# Reshaping a nanobody against a bacterial SRPBCC family protein

The target, an SRPBCC family protein: MRIRRRVSIEAAPETVWDVITDLRRASEWAPGFDDYPFISPDWPQQGSKATWRYHAGPLSFDFDLTITESLRGEALQITNRSLFGQGLEVYSFTNSGGITTVWYDGSDQPNEARLIEMMDRTMAGLKTYCERRAKEGSA

The starting nanobody: QVQLQESGGGLVQPGGSLRLSCAASGFTGSLRLVRWYRQAPGEEREFVAFIFWDDGETNYADSVKGRFTISRDNGKNTLYLQMNSLKPEDTAVYFCVAAHSLDPPSWGQGTQVTVSS

A model of the two together, with the target as the first chain:
């Protein structure tokens, strides 16, 4: 299924990009993103890989991630592969007047209600987390 | 093999207009996020505009808002950049970039735009 979301964040685009790509700290702002059996040492460079382990009650599913575009503060493209198939996630970052808009376009994503709910919570968490960090850094 | 071919660049006076085209071929599926970037000599590449291919939603760099319009023709897999009220600071090589599949985005070779009196 296609999923498109956007969120406006009062933080620098590089800050937002760094938060999205720091997988080891993802659970601080994105519930359910807490199990990464593998993160390659060159993450988040173009061509780098990670595995996200998604837990659905007693079942787990591995999502193999590859970064196919990595432009800090501007663009991030990730492919995912799982038992649900292959999907493409495209992030674009624009900044105007100190407000970064993150544009997310996910194509061929799993049509799973729990994963869709996690995405919505993730977008909300991203805004709050980045804005808090930016405010604390400027104090 | 994905191919992006830019065209429409040239020399124009300040205040003039140009229309750039970027024709995409050799891909499977449909185009996704498609972007224009530019690079002046000795400078880093700069974002200009993007369009989401499926619904046509757009965004622009502040430096070009109100002067440039990005558009596309789905039937021809062609991206356009209408550039109006051109200024000397718009002088650059303009590149199109297309997300289209699970492969890395494709980049065009660029087309030169020169704005001088």
């Amino acid at each position: 299924m296609r999923i498109r979301r956007r969120v406006s964040i009062e933080a620098a685009p590089e800050t937002v990009w760094d938060v999205i790509t720091d997988l080891r700290r993802a659970s601080e702002w994105a519930p359910g993103f807490d199990d990464y059996p593998f993160i390659s040492p060159d993450w988040p460079q173009q061509g780098s890989k990670a595995t996200w382990r998604y837990h659905a009650g007693p079942l787990s599913f591995d999502f193999d991630l590859t970064i196919t575009e990595s432009l800090r503060g501007e663009a991030l493209q990730i492919t995912n592969r799982s038992l649900f198939g292959q999907g493409l996630e495209v992030y674009s970052f624009t900044n105007s007047g100190g407000i970064t808009t993150v544009w997310y376009d996910g194509s061929d994503q799993p049509n799973e209600a729990r994963l869709i709910e996690m995405m919505d919570r993730t977008m909300a968490g991203l805004k709050t987390y980045c804005e808090r960090r930016a405010k604390e850094g400027s104090a | 093999q994905v191919q992006l071919q830019e065209s429409g660049g040239g020399l124009v006076q300040p205040g003039g207009s140009l229309r750039l085209s970027c024709a995409a071929s050799g891909f499977t599926g449909s185009l996704r996020l498609v972007r224009w970037y530019r690079q002046a000599p000795g400078e880093e590449r700069e974002f200009v505009a993007f369009i989401f291919w499926d619904d046509g939603e757009t965004n622009y760099a502040d430096s070009v808002k109100g002067r440039f319009t990005i558009s596309r023709d789905n039937g021809k897999n062609t991206l356009y950049l209408q550039m109006n009220s051109l200024k000397p600071e718009d002088t650059a090589v303009y590149f199109c970039v297309a997300a289209h599949s699970l492969d890395p985005p494709s980049w065009g070779q660029g087309t030169q735009v020169t704005v001088s009196s």

The site lay mostly on the target's β-strands. The binder's CDR2 faced target R2, R4 and W103, CDR1 reached target E69, V90 and D108, and CDR3 lay against target Q77, T79 and Q86. Residues are numbered sequentially along each chain, not by an antibody scheme.

All structures and binding outcomes here were computed rather than measured, and may be mistaken. Each mutant was made from, and compared with, the working design, meaning the best one up to that point.

## CDR3 along the strands

The S101G mutant's affinity was estimated to be higher than that of the starting design. In CDR3, serine had grazed target Q77 and L88, and glycine grazed only L88, but neighbouring binder L102 now rested on target G87. Glycine's backbone freedom may have let the loop settle closer. The swap was kept.

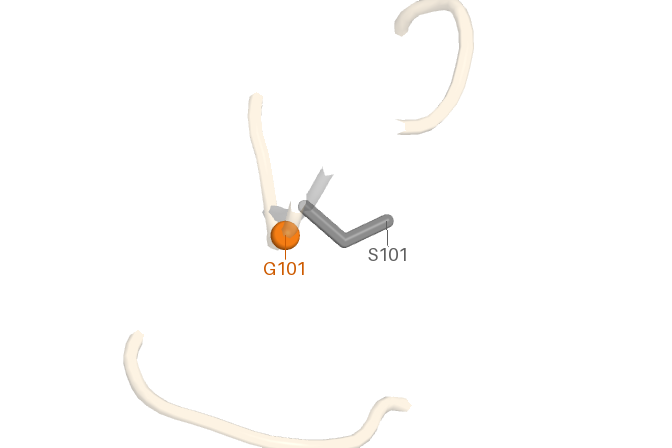
The S101G swap, with no target residue near enough to draw; close-ups show old side chains in gray, new ones in orange and target residues in blue. The close-ups each come from a single predicted structure, whose polar contacts are dashed; the text counts only contacts that most of the models share.

The binder next received L102Y, and the predicted outcome was an improvement. Tyrosine retained leucine's packing against target T79, Q86, G87 and L88, and added hydrogen bonds to D108 and the Q86 backbone. Either those bonds or the broad, flat ring could have helped. Y102 joined the working design.

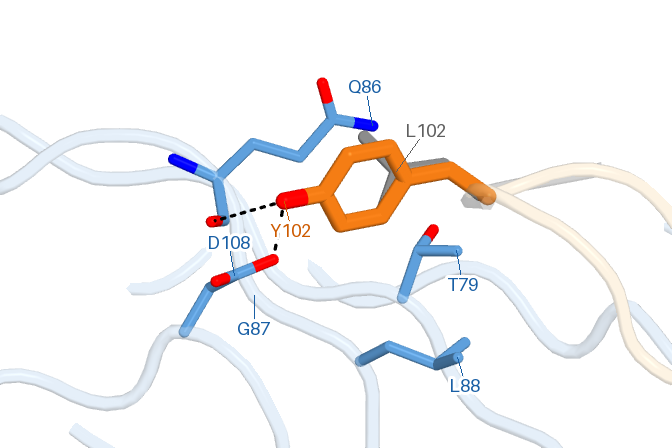
L102Y with target T79, Q86, G87, L88 and D108.

For P105A, the model returned severely impaired binding. This CDR3 proline had lain against target E69 and Q77, whereas alanine reached only E69. Proline's ring also restrains the backbone, so the swap may have cost both contact and loop shape.

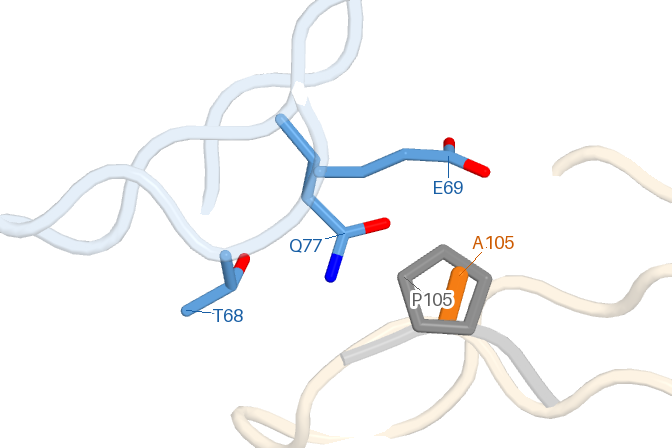
P105A with target T68, E69 and Q77.

As for P105E, it was predicted to bind far worse. The glutamate could not be placed reliably, so its contacts offered no explanation. Losing the ring and bringing a negative charge near target E69 were both plausible costs.

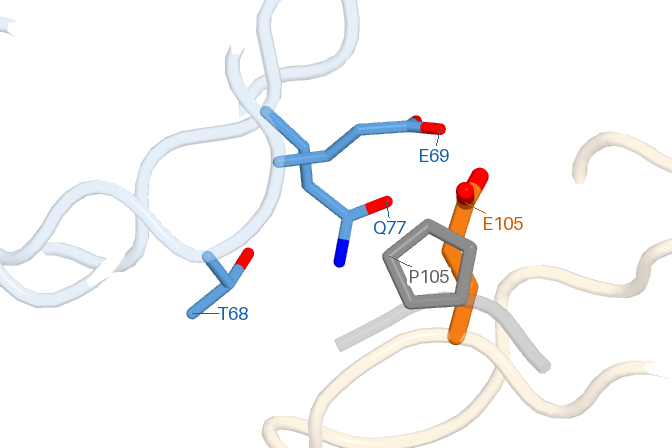
P105E beside target T68, E69 and Q77.

Once P105R was made, the binder was expected to grip far more loosely than the working design. Arginine formed a salt bridge with target E69 but gave up Q77, while binder L33 came off target V90 and binder P104 came off target T68. Even a complementary charge apparently could not replace proline's shape, and P105 stayed.

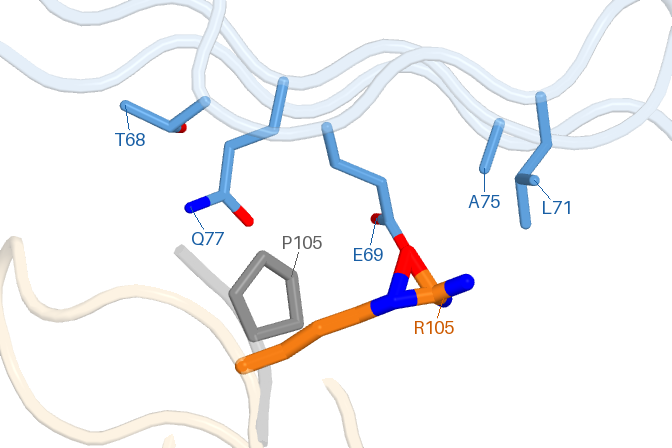
P105R with target T68, E69, L71, A75 and Q77.

## Around target E69

The V97R mutant's estimated affinity was close to that of the working design. At the base of CDR3, valine had only brushed target E69, and arginine made a salt bridge to it. The cost of stripping water from the charges may have cancelled their attraction. The swap was not kept.

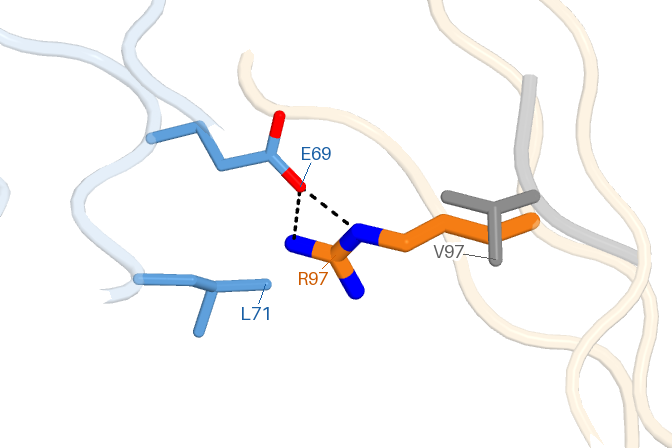
V97R with target E69 and L71.

R35K and P105G were made together, and the computed outcome was a steep decline. In CDR1, lysine preserved arginine's salt bridge to target E69. Glycine made no lasting contact where proline had met target E69 and Q77, and binder P104 again left target T68. The earlier mutants made proline loss the likelier cause, though R35K was never tried alone.

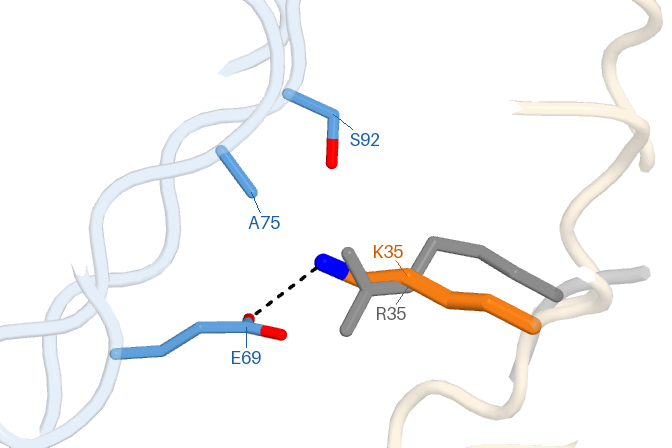
R35K with target E69, A75 and S92.

## The surface around target L88 and W103

Modelling E57Y with Y102M gave greatly impaired binding. In CDR2, position 57 traded a salt bridge with target R4 for a hydrogen bond to R6 and packing on W103. Methionine at 102 lay against target G87, L88 and D108, but lacked tyrosine's hydrogen bonds and its packing on T79 and Q86. A flexible chain may have covered this patch less well than a ring, but the two swaps' effects could not be separated.

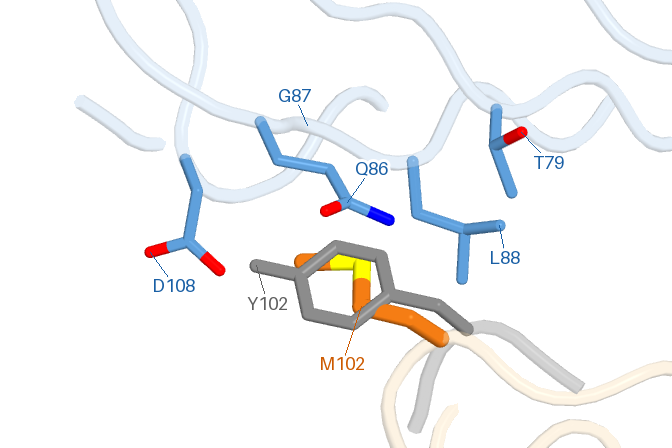
Y102M with target T79, Q86, G87, L88 and D108.

The mutant combining L33K and F50S was predicted to bind worse. In CDR1, position 33 exchanged packing on target V90 for a hydrogen bond to S92. In CDR2, phenylalanine had covered target S92 and W103, while the small serine held no persistent contact. Lost nonpolar packing probably outweighed the new bond, although neither swap could be blamed individually. Both were dropped.

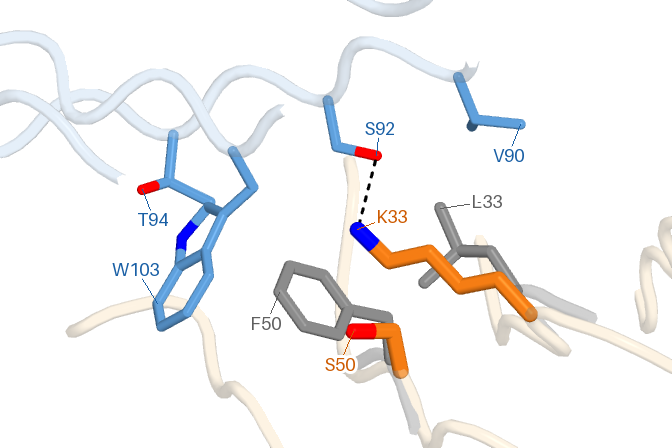
L33K and F50S with target V90, S92, T94 and W103.

With Y102N in place, the binder was expected to hold the target much more loosely. Asparagine merely skimmed target T79, Q86, G87 and L88, and made neither of tyrosine's hydrogen bonds. A short polar side chain seemed unable to fill the space.

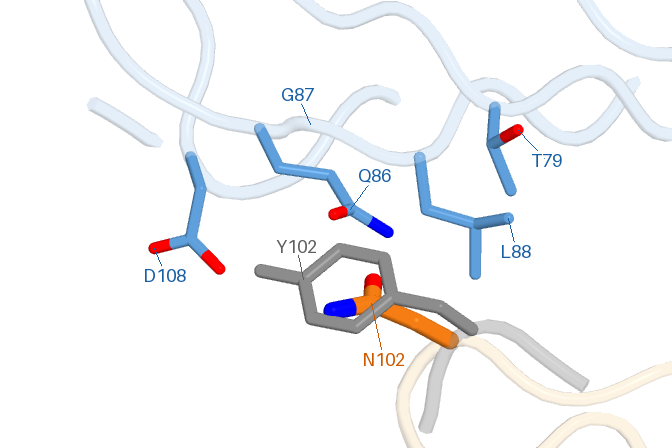
Y102N beside target T79, Q86, G87, L88 and D108.

The Y102D mutant's affinity was estimated to be far below that of the working design. No dependable position emerged for aspartate on the patch that tyrosine had covered. Its small size and a charge matching target D108 were possible reasons, and Y102 stayed.

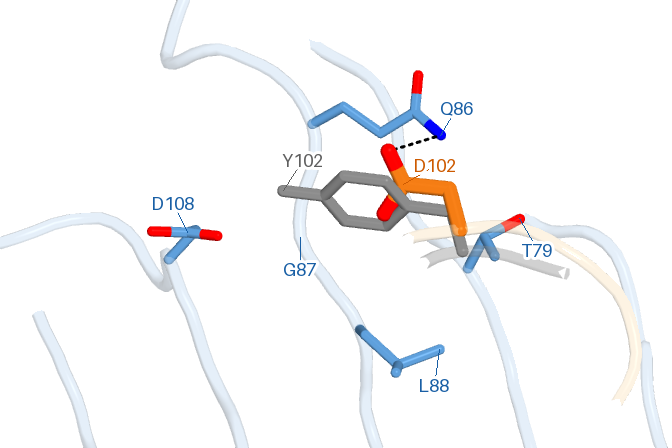
Y102D with target T79, Q86, G87, L88 and D108.

R32E reversed a charge in CDR1, and the predicted outcome was essentially no change. Glutamate still leaned on target L88 but lost arginine's hydrogen bond to target S107 and salt bridge to D108. Those polar links apparently contributed little net binding. The working design retained R32.

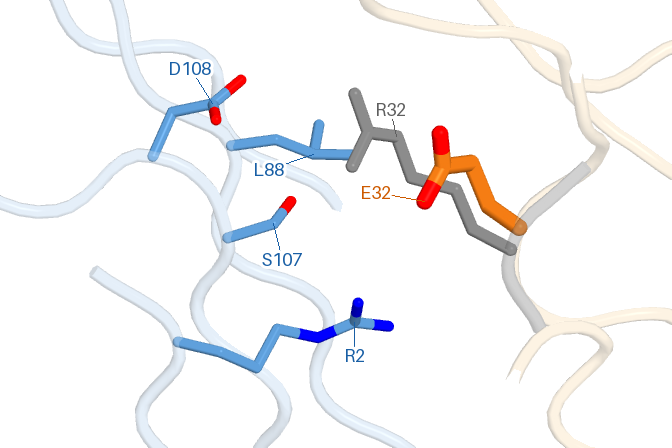
R32E with target R2, L88, S107 and D108.

For A99V, the model reported improved binding. This CDR3 alanine had lightly touched target Q77, and valine extended that light contact to L88 and V90, although binder L33 lost its packing on V90. The extra methyl groups may have filled a nonpolar gap, but such faint contacts did not fully explain the gain. V99 was carried forward.

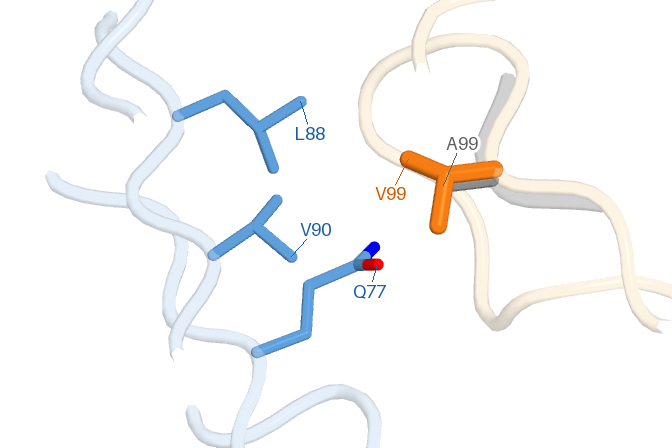
A99V with target Q77, L88 and V90.

As for Y102F, it was predicted to bind about as well as the working design. Phenylalanine covered target T79, Q86, G87 and L88 without tyrosine's hydrogen bonds, and binder framework R45 gained contact with target L71. Removing only the hydroxyl is a useful comparison, and here it suggested that the ring supplied most of tyrosine's benefit. Y102 remained.

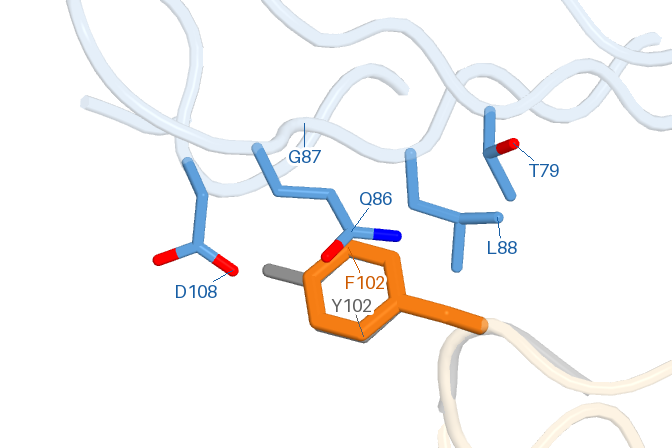
Y102F beside target T79, Q86, G87, L88 and D108.

Once N59V and V97E were made together, the binder was expected to grip more tightly. In CDR2, valine sat against target T94 and W103 as asparagine had, perhaps offering the tryptophan a better nonpolar partner. Glutamate at 97 put a like charge near target E69, normally a liability, while binder R35 gained a hydrogen bond to target S92. Neither swap could be credited alone, and both were kept.

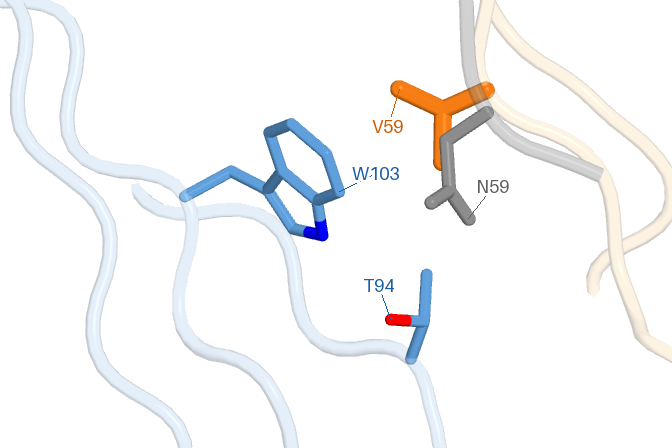
N59V with target T94 and W103.

## CDR2 and the target's arginines

The E57A mutant's affinity was estimated to be near that of the working design. Glutamate, by then paired with target R6, gave way to an alanine with no stable contact. That salt bridge appeared dispensable, perhaps because water competed for the charges. The swap was not adopted.

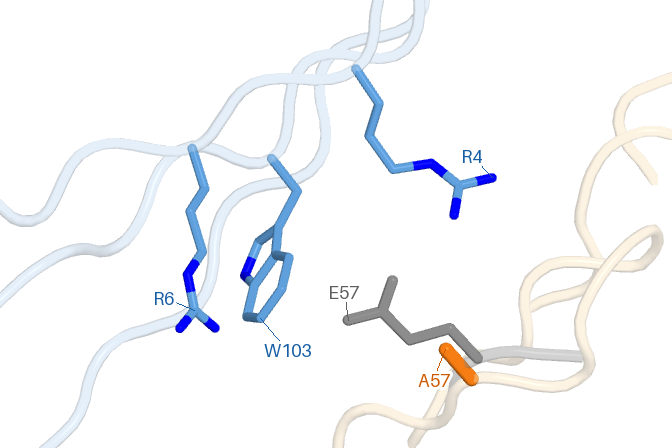
E57A with target R4, R6 and W103.

F52N was made in CDR2, and the modelled outcome was a large decline. Phenylalanine had spanned target R4, W103 and D105, whereas asparagine reached only W103. Binder F50 also slipped off target S92, though binder L33 regained target V90. The ring probably both covered the surface and supported its aromatic neighbour, and F52 stayed.

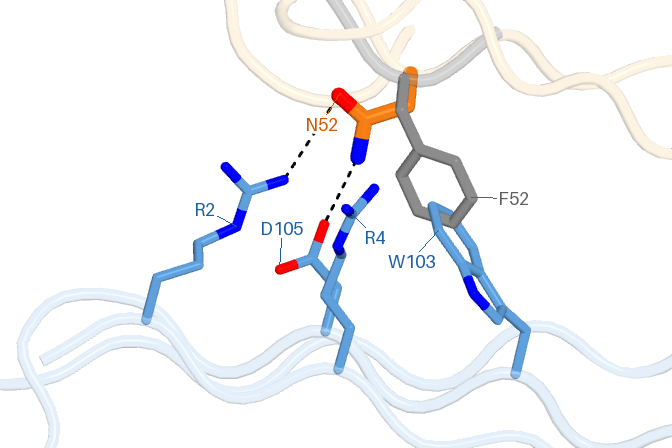
F52N with target R2, R4, W103 and D105.

For D55Y, the model showed roughly unaltered binding. Tyrosine lay against target R4 in place of aspartate's salt bridge. Binder F52 lost its own contact with R4, while the backbone of binder G101 gained a hydrogen bond to target Q77. These changes may have balanced out, and D55 was retained.

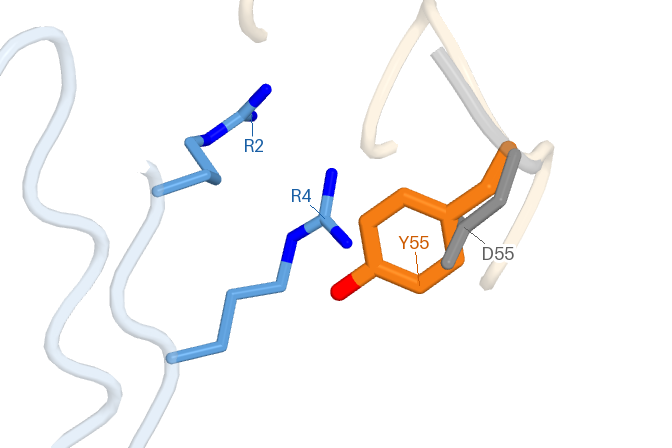
D55Y with target R2 and R4.

## The whole interface

The best design carried N59V, V97E, A99V, S101G and L102Y. It was predicted to bind far better than the starting nanobody, with a confidently modelled interface.

Its sequence: QVQLQESGGGLVQPGGSLRLSCAASGFTGSLRLVRWYRQAPGEEREFVAFIFWDDGETVYADSVKGRFTISRDNGKNTLYLQMNSLKPEDTAVYFCEAVHGYDPPSWGQGTQVTVSS

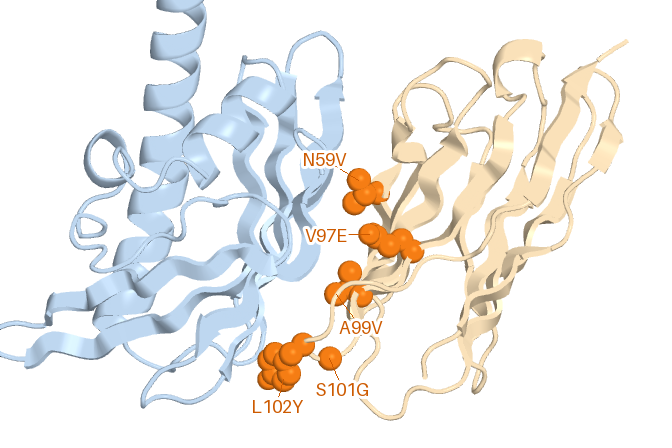
The final complex, with the target in pale blue, the binder in pale orange and side chains that differ from the start as orange spheres.

Against this target, the predictions favored rings resting on the strands: tyrosine or phenylalanine at binder 102 over target T79 and Q86 to L88, phenylalanine at 52 against target R4, W103 and D105, and proline at 105 beside target E69 and Q77. They also favored glycine at binder 101 and valine at 99. Support for keeping binder L33 and F50, and for adding V59 and E97, came only from paired swaps.

Individual salt bridges seemed to matter less, since binder positions 32, 55 and 57 each gave one up with little predicted effect. Those from binder 35 to target E69 and binder D54 to target R2 and R4 were never removed, so their worth remained unknown. The predictions argued most strongly against replacing binder P105, even with a residue that gained a salt bridge, and against putting short polar side chains in place of the rings at binder 52 and 102.